The target was a protein-tyrosine-phosphatase from Gammaproteobacteria, possibly a single domain of a longer protein. The site was a patch of loops bordered by helices, where exposed hydrophobic side chains lay among charged ones.

Target sequence: MFNNILVVCIGNICRSPIGEEILKQALPAKNVTSAGLGALVDKPADENSVTVSANNNLDLTNHVARQITTKMIADNDLILVMEKGHIDAITKLAPAARGKTMLYGHWINKEIPDPYKQSLEAFEHVYGLIDKSAKEWIKRL

Starting nanobody (VHH): EVQLVESGGGLVQAGGSLRLSCVASGIIFGFEWAAWYRQPPGNERDWVATIFGDDTTYADSVKGRFTVSRDNAKNTLYLQMNSLEPEDTATYYCWDLNRNIWGQGTLVTVSS

Here is the predicted structure of the unmutated complex.
Amino acid sequence: MFNNILVVCIGNICRSPIGEEILKQALPAKNVTSAGLGALVDKPADENSVTVSANNNLDLTNHVARQITTKMIADNDLILVMEKGHIDAITKLAPAARGKTMLYGHWINKEIPDPYKQSLEAFEHVYGLIDKSAKEWIKRL
Amino acid sequence: EVQLVESGGGLVQAGGSLRLSCVASGIIFGFEWAAWYRQPPGNERDWVATIFGDDTTYADSVKGRFTVSRDNAKNTLYLQMNSLEPEDTATYYCWDLNRNIWGQGTLVTVSS
Repeated sequence: MFNNILVVCIGNICRSPIGEEILKQALPAKNVTSAGLGALVDKPADENSVTVSANNNLDLTNHVARQITTKMIADNDLILVMEKGHIDAITKLAPAARGKTMLYGHWINKEIPDPYKQSLEAFEHVYGLIDKSAKEWIKRL
Repeated sequence: EVQLVESGGGLVQAGGSLRLSCVASGIIFGFEWAAWYRQPPGNERDWVATIFGDDTTYADSVKGRFTVSRDNAKNTLYLQMNSLEPEDTATYYCWDLNRNIWGQGTLVTVSS
């Protein structure tokens, strides 16, 4: 059903790189990418995101943060965001995208909080939410 | 409740300059992660610039002409716009990304 999937958080350094990589590994026939609503353009993934991902056999070391564009929104079949307010933000950027924009944590009824500037333990918790959410998406995609 | 209020928009001749302000009410400290977006008439809202800590990034269309900054003591985000072009005509919005709060916008019109 969905071939092109865009995973979105704010900075494209903490949450969406993890969400992208988990889906990419599990769904190699899909085109999974990520971007940020106010991205730290050209920065690598957060050190703690890299660490927690490596501990779970995911390699984020090649990630480069990018700013979301209306072309990216148009080119993707499904847009997965971390928080409900991000749905509103996508809708402001591209009103036609509302119908294809869902929470990454939709199937577990949770938003995925931003662990930025918090402890490694907070990043581990967020990783767990993303992983649990991704497992539900994998069943349906 | 935190509110963002933009100001400083108006009519300006091409080649001119404006400085936009975005004042946050109800915040104990200033912006940490914030952005400017703009919406040209009849078009989609486009990213302009992001400030995060001491880092700034800009859309290619404004690089070298626009500068984002902040004054933490005044809870104010700024956008300095130089060498304005008619294509810069838009409603400009500030966005506090930490709190996911948008301002209501300020109109900038650049005449040829």

Numbering runs sequentially along each chain, with no antibody scheme. All structures and binding effects here are computed estimates, and only experiments could confirm them.

In the starting model, the binder's CDR1 and CDR2 covered the target's I10, G11, G38, L40, V41 and Y116, with salt bridges from binder E32 to target K117 and from binder D55 to target K43. CDR3 lay against the target's I10, L37, G38, G85 and A89, while the framework reached its L37, Q67, T70, K92 and L93. Each round made one edit to the current lead, initially this design.

Round 1 swapped in W33→K in CDR1, and the nanobody ended up a stronger predicted binder. The tryptophan had rested on the target's I10, G11 and L40 and hydrogen-bonded to the backbone of G38. The lysine kept contact with I10, reached Y116 and formed a salt bridge with the target's D114. A lysine can lay its carbon chain along hydrophobic neighbors while its tip meets an acid, which probably suited this spot. The binder's F52 also gained contact with the target's I10 and G11. This design became the current lead.

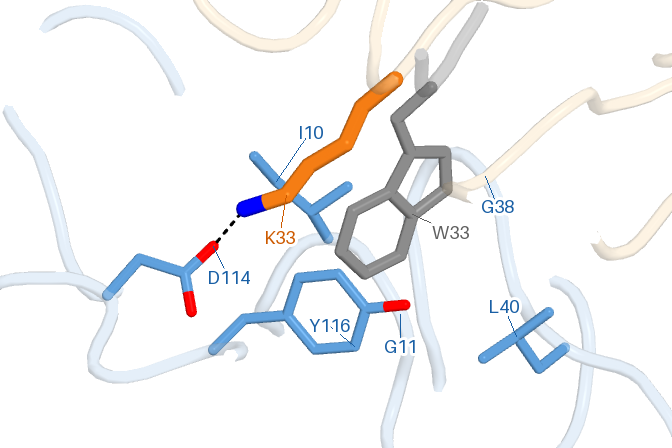
W33→K near the target's I10, L40, D114 and Y116, with the old side chain gray, the new one orange and target residues blue. These views use one predicted model apiece and draw its polar contacts as dashes; the text goes by what most predictions agree on, which may be fewer bonds.

In round 2, the one-word prediction for E32→K in CDR1 was "worse". In the current lead, the glutamate only grazed the target's Y116 and K117, and the lysine found no lasting contact at all. An acid may be useful near K117 even without a firm salt bridge. The lead kept E32.

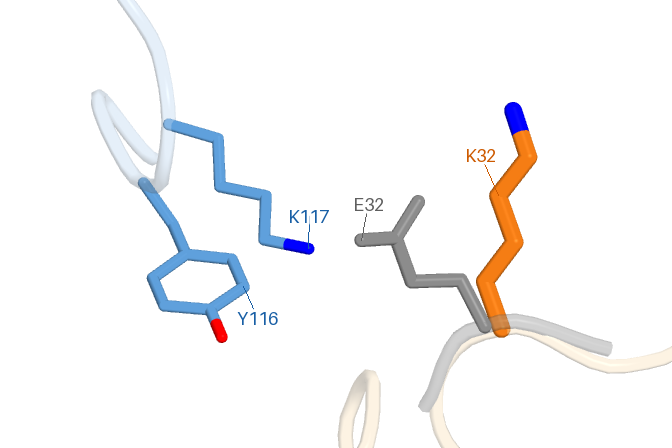
E32→K beside the target's Y116 and K117.

Against the current lead, round 3's L97→Y in CDR3 likely lost on binding, and by a wide margin. The leucine had sat against the target's I10 and L37. The tyrosine kept those contacts, added G38 and hydrogen-bonded to the backbone of L37 and G38, but the binder's K33 lost its packing against the target's I10 and Y116. The larger ring may have made room for itself at the expense of a neighboring part of the interface. Leucine stayed.

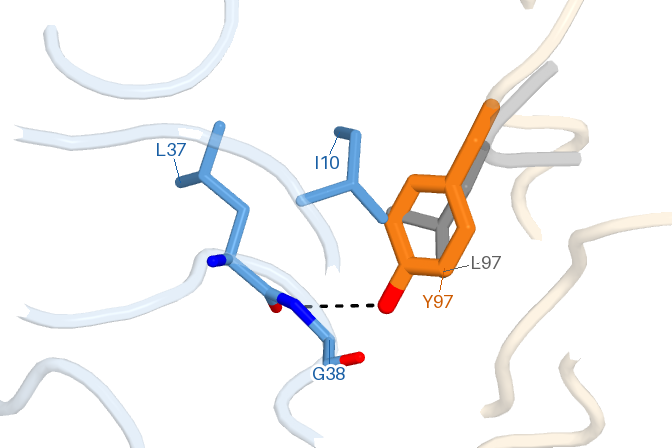
L97→Y with the target's I10, L37 and G38.

When E32→F was introduced in round 4, the modelled complex was weaker. The phenylalanine gave up the glutamate's light touch on the target's Y116 and K117 and settled on nothing else. The binder's D54 picked up a salt bridge with K117, evidently without making up the difference. Since both a basic and an aromatic replacement had lost ground, the likeliest common cause was removal of the acid. The edit was dropped.

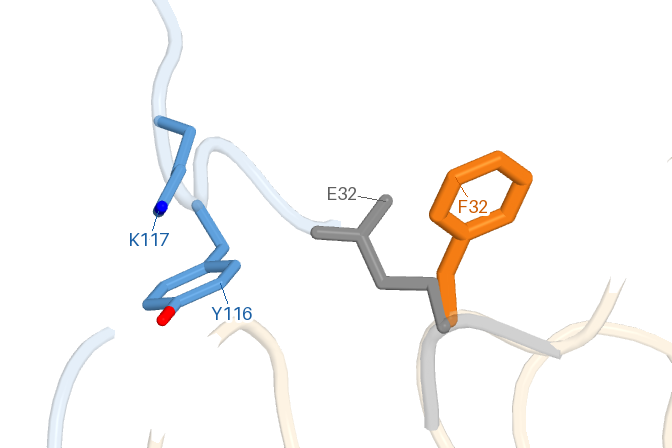
E32→F beside the target's Y116 and K117.

Carrying L97→W in round 5, the binder formed a predicted interaction far weaker than that of the current lead. Leucine had fitted against the target's I10 and L37, but with tryptophan the binder could not be placed reliably, so there were no new contacts to interpret. Together with the tyrosine result, this suggested too little room for a large ring. The lead was unchanged.

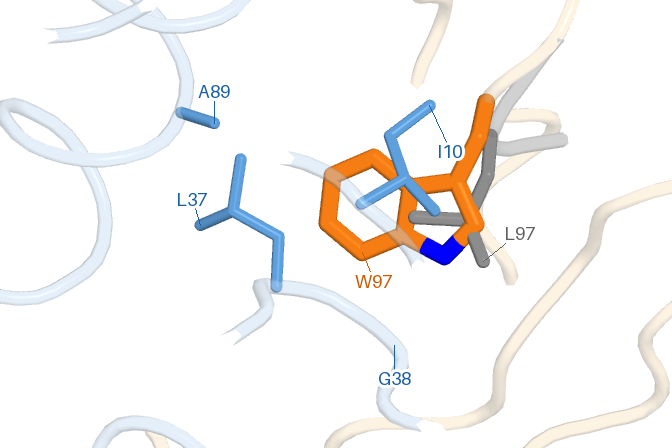
L97→W near the target's I10, L37, G38 and A89.

Round 6 put F52→D into CDR2 and left a much weaker predicted binder. The phenylalanine had covered the target's I10, G11, L40 and Y116, whereas the aspartate variant had no dependable binding arrangement. A short, charged side chain would cover little of that largely nonpolar surface and be costly to bury there. The aspartate was discarded.

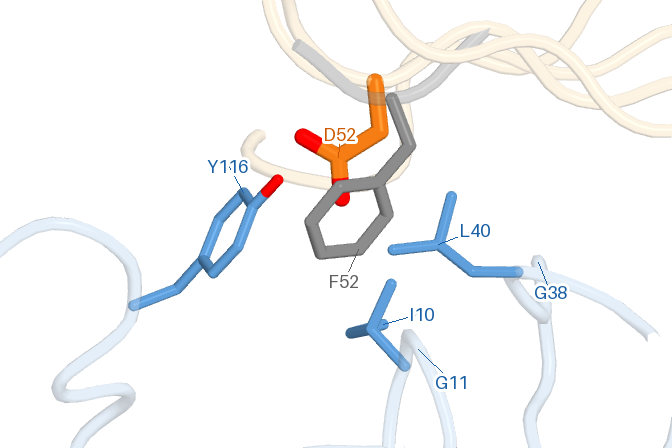
F52→D near the target's I10, G11, L40 and Y116.

For F52→I in round 7, the prediction came down to "better". Isoleucine held on to the target's L40 and Y116 but gave up I10 and G11, and the binder's K33 now lay near the target's R15, a like charge. Neither change explained the gain. Possibly a compact hydrophobic side chain fitted against L40 and Y116 more comfortably than the ring had. The design with K33 and I52 became the current lead.

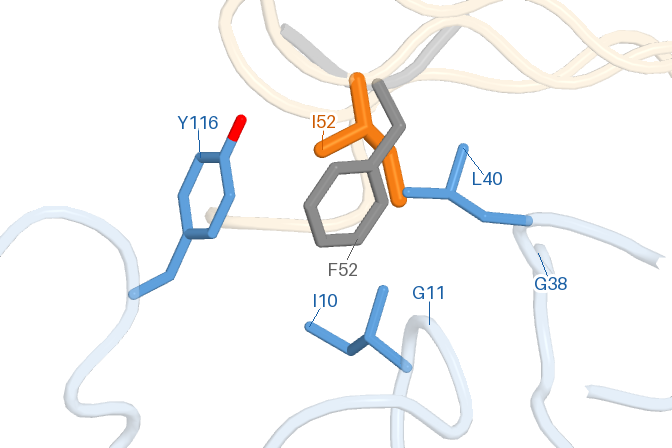
F52→I among the target's I10, G11, L40 and Y116.

Set against this lead, L97→R in round 8 was expected to lose heavily on binding. The leucine's contacts with the target's I10 and L37 gave way to a complex too uncertain to read. Arginine is both long and charged, and either property could be a liability in a confined hydrophobic spot. L97 was retained.

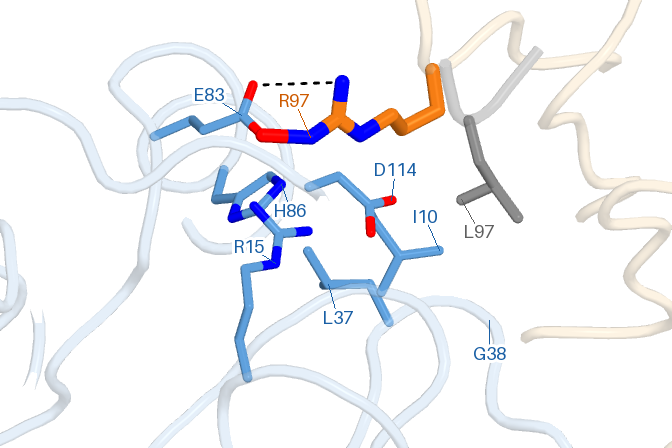
L97→R with the target's I10, R15, L37, E83 and D114.

With K33→Y introduced in round 9, the computed complex was much weaker. Tyrosine still touched the target's I10 and Y116 and no longer put a positive charge near R15. However, it replaced the salt bridge to D114 with a hydrogen bond, and the binder's E32 lost contact with Y116. Lysine had now outperformed both tryptophan and tyrosine, which pointed to the value of a slender, positive partner for D114. It remained in the lead.

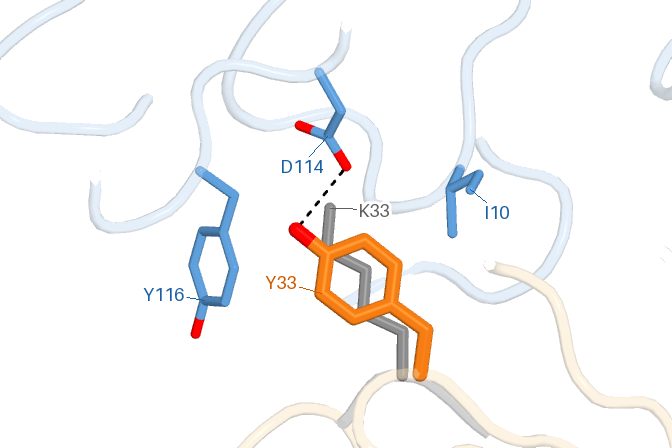
K33→Y with the target's I10, D114 and Y116.

Bearing W95→R in CDR3, the round 10 binder made a far weaker predicted interaction than the current lead. The tryptophan had lain across the target's L37 and A89, and the arginine variant produced no trustworthy model of the complex. Trading a broad nonpolar face for a charge probably left those residues poorly covered, although it could also have disturbed the nanobody itself. W95 stayed.

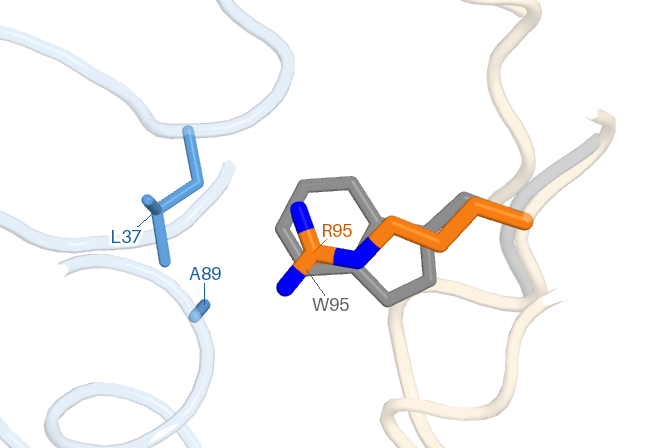
W95→R near the target's L37 and A89.

Round 11 swapped in I52→L, and the result was a far weaker binder in the prediction. Leucine kept the target's L40 and Y116, added I10 and made a backbone hydrogen bond with Y116. Meanwhile, the binder's K33 lost contact with I10 and moved away from R15, and its E32 came off Y116. The two side chains are isomers, so shape was the likely cause: branching one carbon farther from the backbone may have unsettled the adjacent CDR1. Isoleucine was kept.

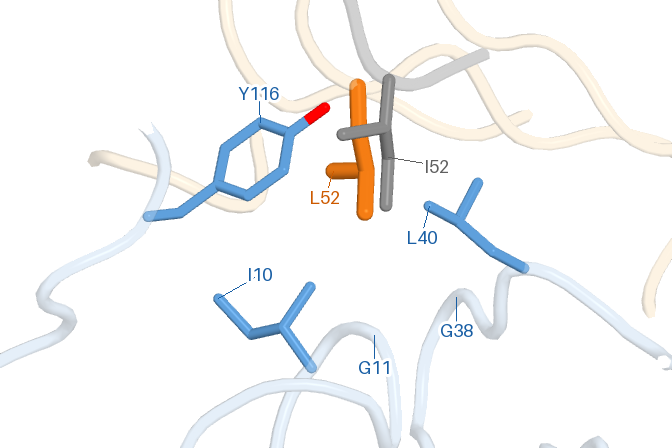
I52→L among the target's I10, G11, L40 and Y116.

In a word, round 12's T57→A in CDR2 was predicted to be "better". Threonine had hydrogen-bonded to the backbone of the target's A39 and rested on L40 and V41. Alanine lost the bond but kept the packing, and the binder's T50 gained contact with A39. Farther away, binder R45 and N100 stopped packing against target K92 and G85, respectively. The smaller side chain may have let CDR2 settle more snugly on this loop. A57 joined K33 and I52 in the current lead.

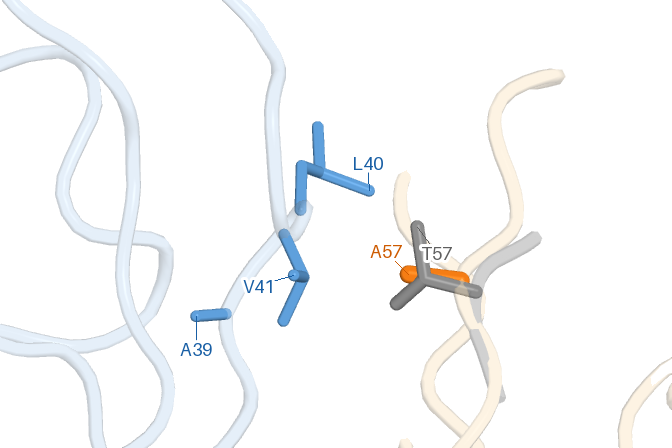
T57→A with the target's A39, L40 and V41.

Against the current lead, D55→E in CDR2 likely tied on binding in round 13. Both acids touched the target's L40 and formed a salt bridge with its K43. That flexible lysine could presumably accommodate either length. The lead kept D55.

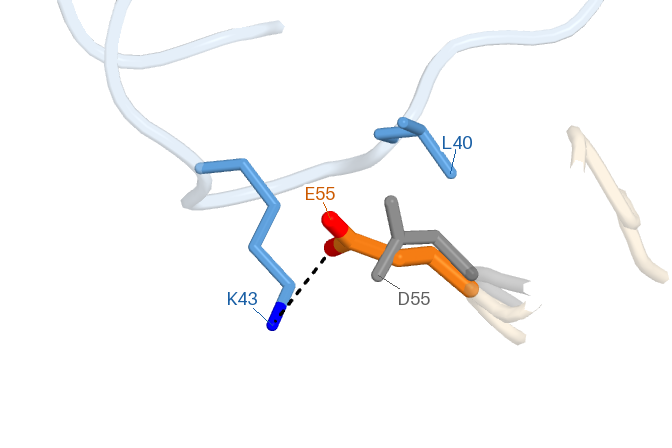
D55→E with the target's L40 and K43.

When round 14 introduced L97→G, the modelled complex was about as tight as before. Leucine had contacted the target's I10, L37 and G38, while glycine only brushed I10. The binder's W95 gained I10 and lost A89, and its R45 and N100 regained their packing on the target's K92 and G85. These adjustments may have offset the missing side chain, and the position seemed to tolerate a gap much better than extra bulk. With no gain, L97 stayed.

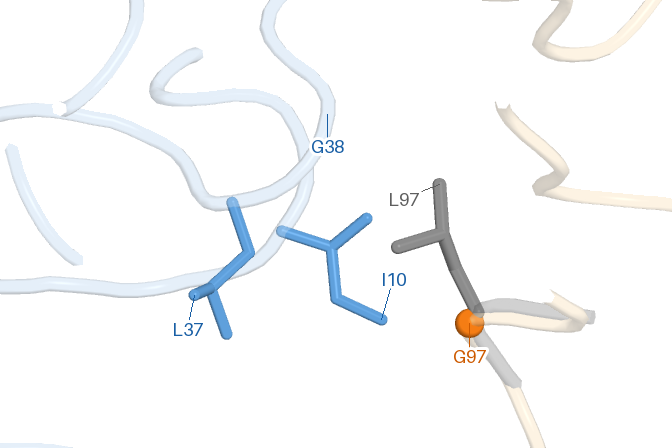
L97→G with the target's I10, L37 and G38.

Carrying I52→T in round 15, the binder had a predicted interaction much weaker than the current lead's. Threonine touched the target's L40 and Y116 just as isoleucine had, though the binder's T50 lost contact with the target's A39. So small a change in contacts hardly accounted for the drop. Threonine branches like isoleucine but is smaller and polar, suggesting that the position needed hydrophobic volume as well as the appropriate shape. The edit was not kept.

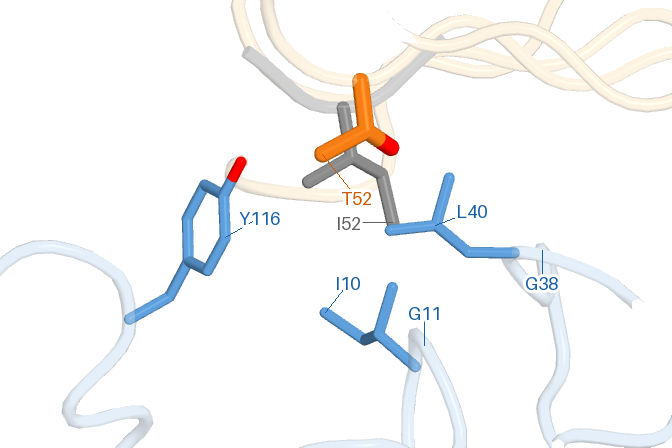
I52→T among the target's I10, G11, L40 and Y116.

The best design overall carried W33→K, F52→I and T57→A. It was predicted to bind far better than the starting nanobody, and its interface was modelled with confidence.

Final sequence: EVQLVESGGGLVQAGGSLRLSCVASGIIFGFEKAAWYRQPPGNERDWVATIIGDDTAYADSVKGRFTVSRDNAKNTLYLQMNSLEPEDTATYYCWDLNRNIWGQGTLVTVSS

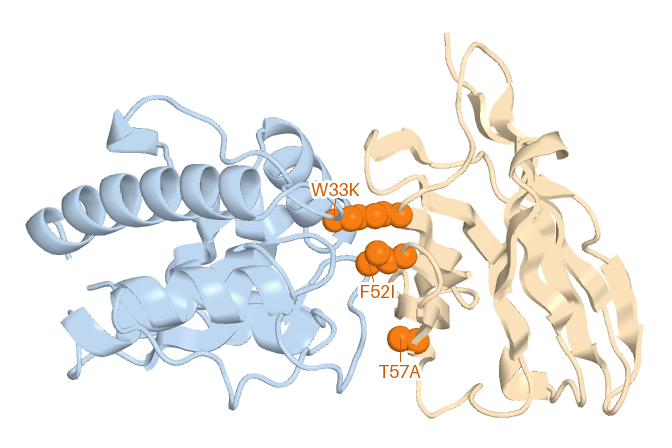
The whole final complex, with the target pale blue, the binder pale orange and the side chains that differ from the start as orange spheres.

The predictions favored a lysine at binder position 33 to pair with the target's D114, isoleucine at 52 against its L40 and Y116, and a small alanine at 57 over its L40 and V41. They also favored keeping tryptophan at 95 on the target's L37 and A89, and glutamate at 32 near its Y116 and K117. Either acid served at 55 opposite the target's K43, and leucine or glycine served at 97. The framework contacts through binder Y37, E44, W47 and W102 persisted but were never tested.

The choices to avoid, on these predictions, were aromatics at 33, lysine or phenylalanine at 32, arginine at 95, and large rings or arginine at 97. Position 52 was especially selective, disfavoring polar side chains and even leucine. Overall, the models favored compact hydrophobic packing and a well-placed charge over extra bulk, even when a replacement brought more hydrogen bonds.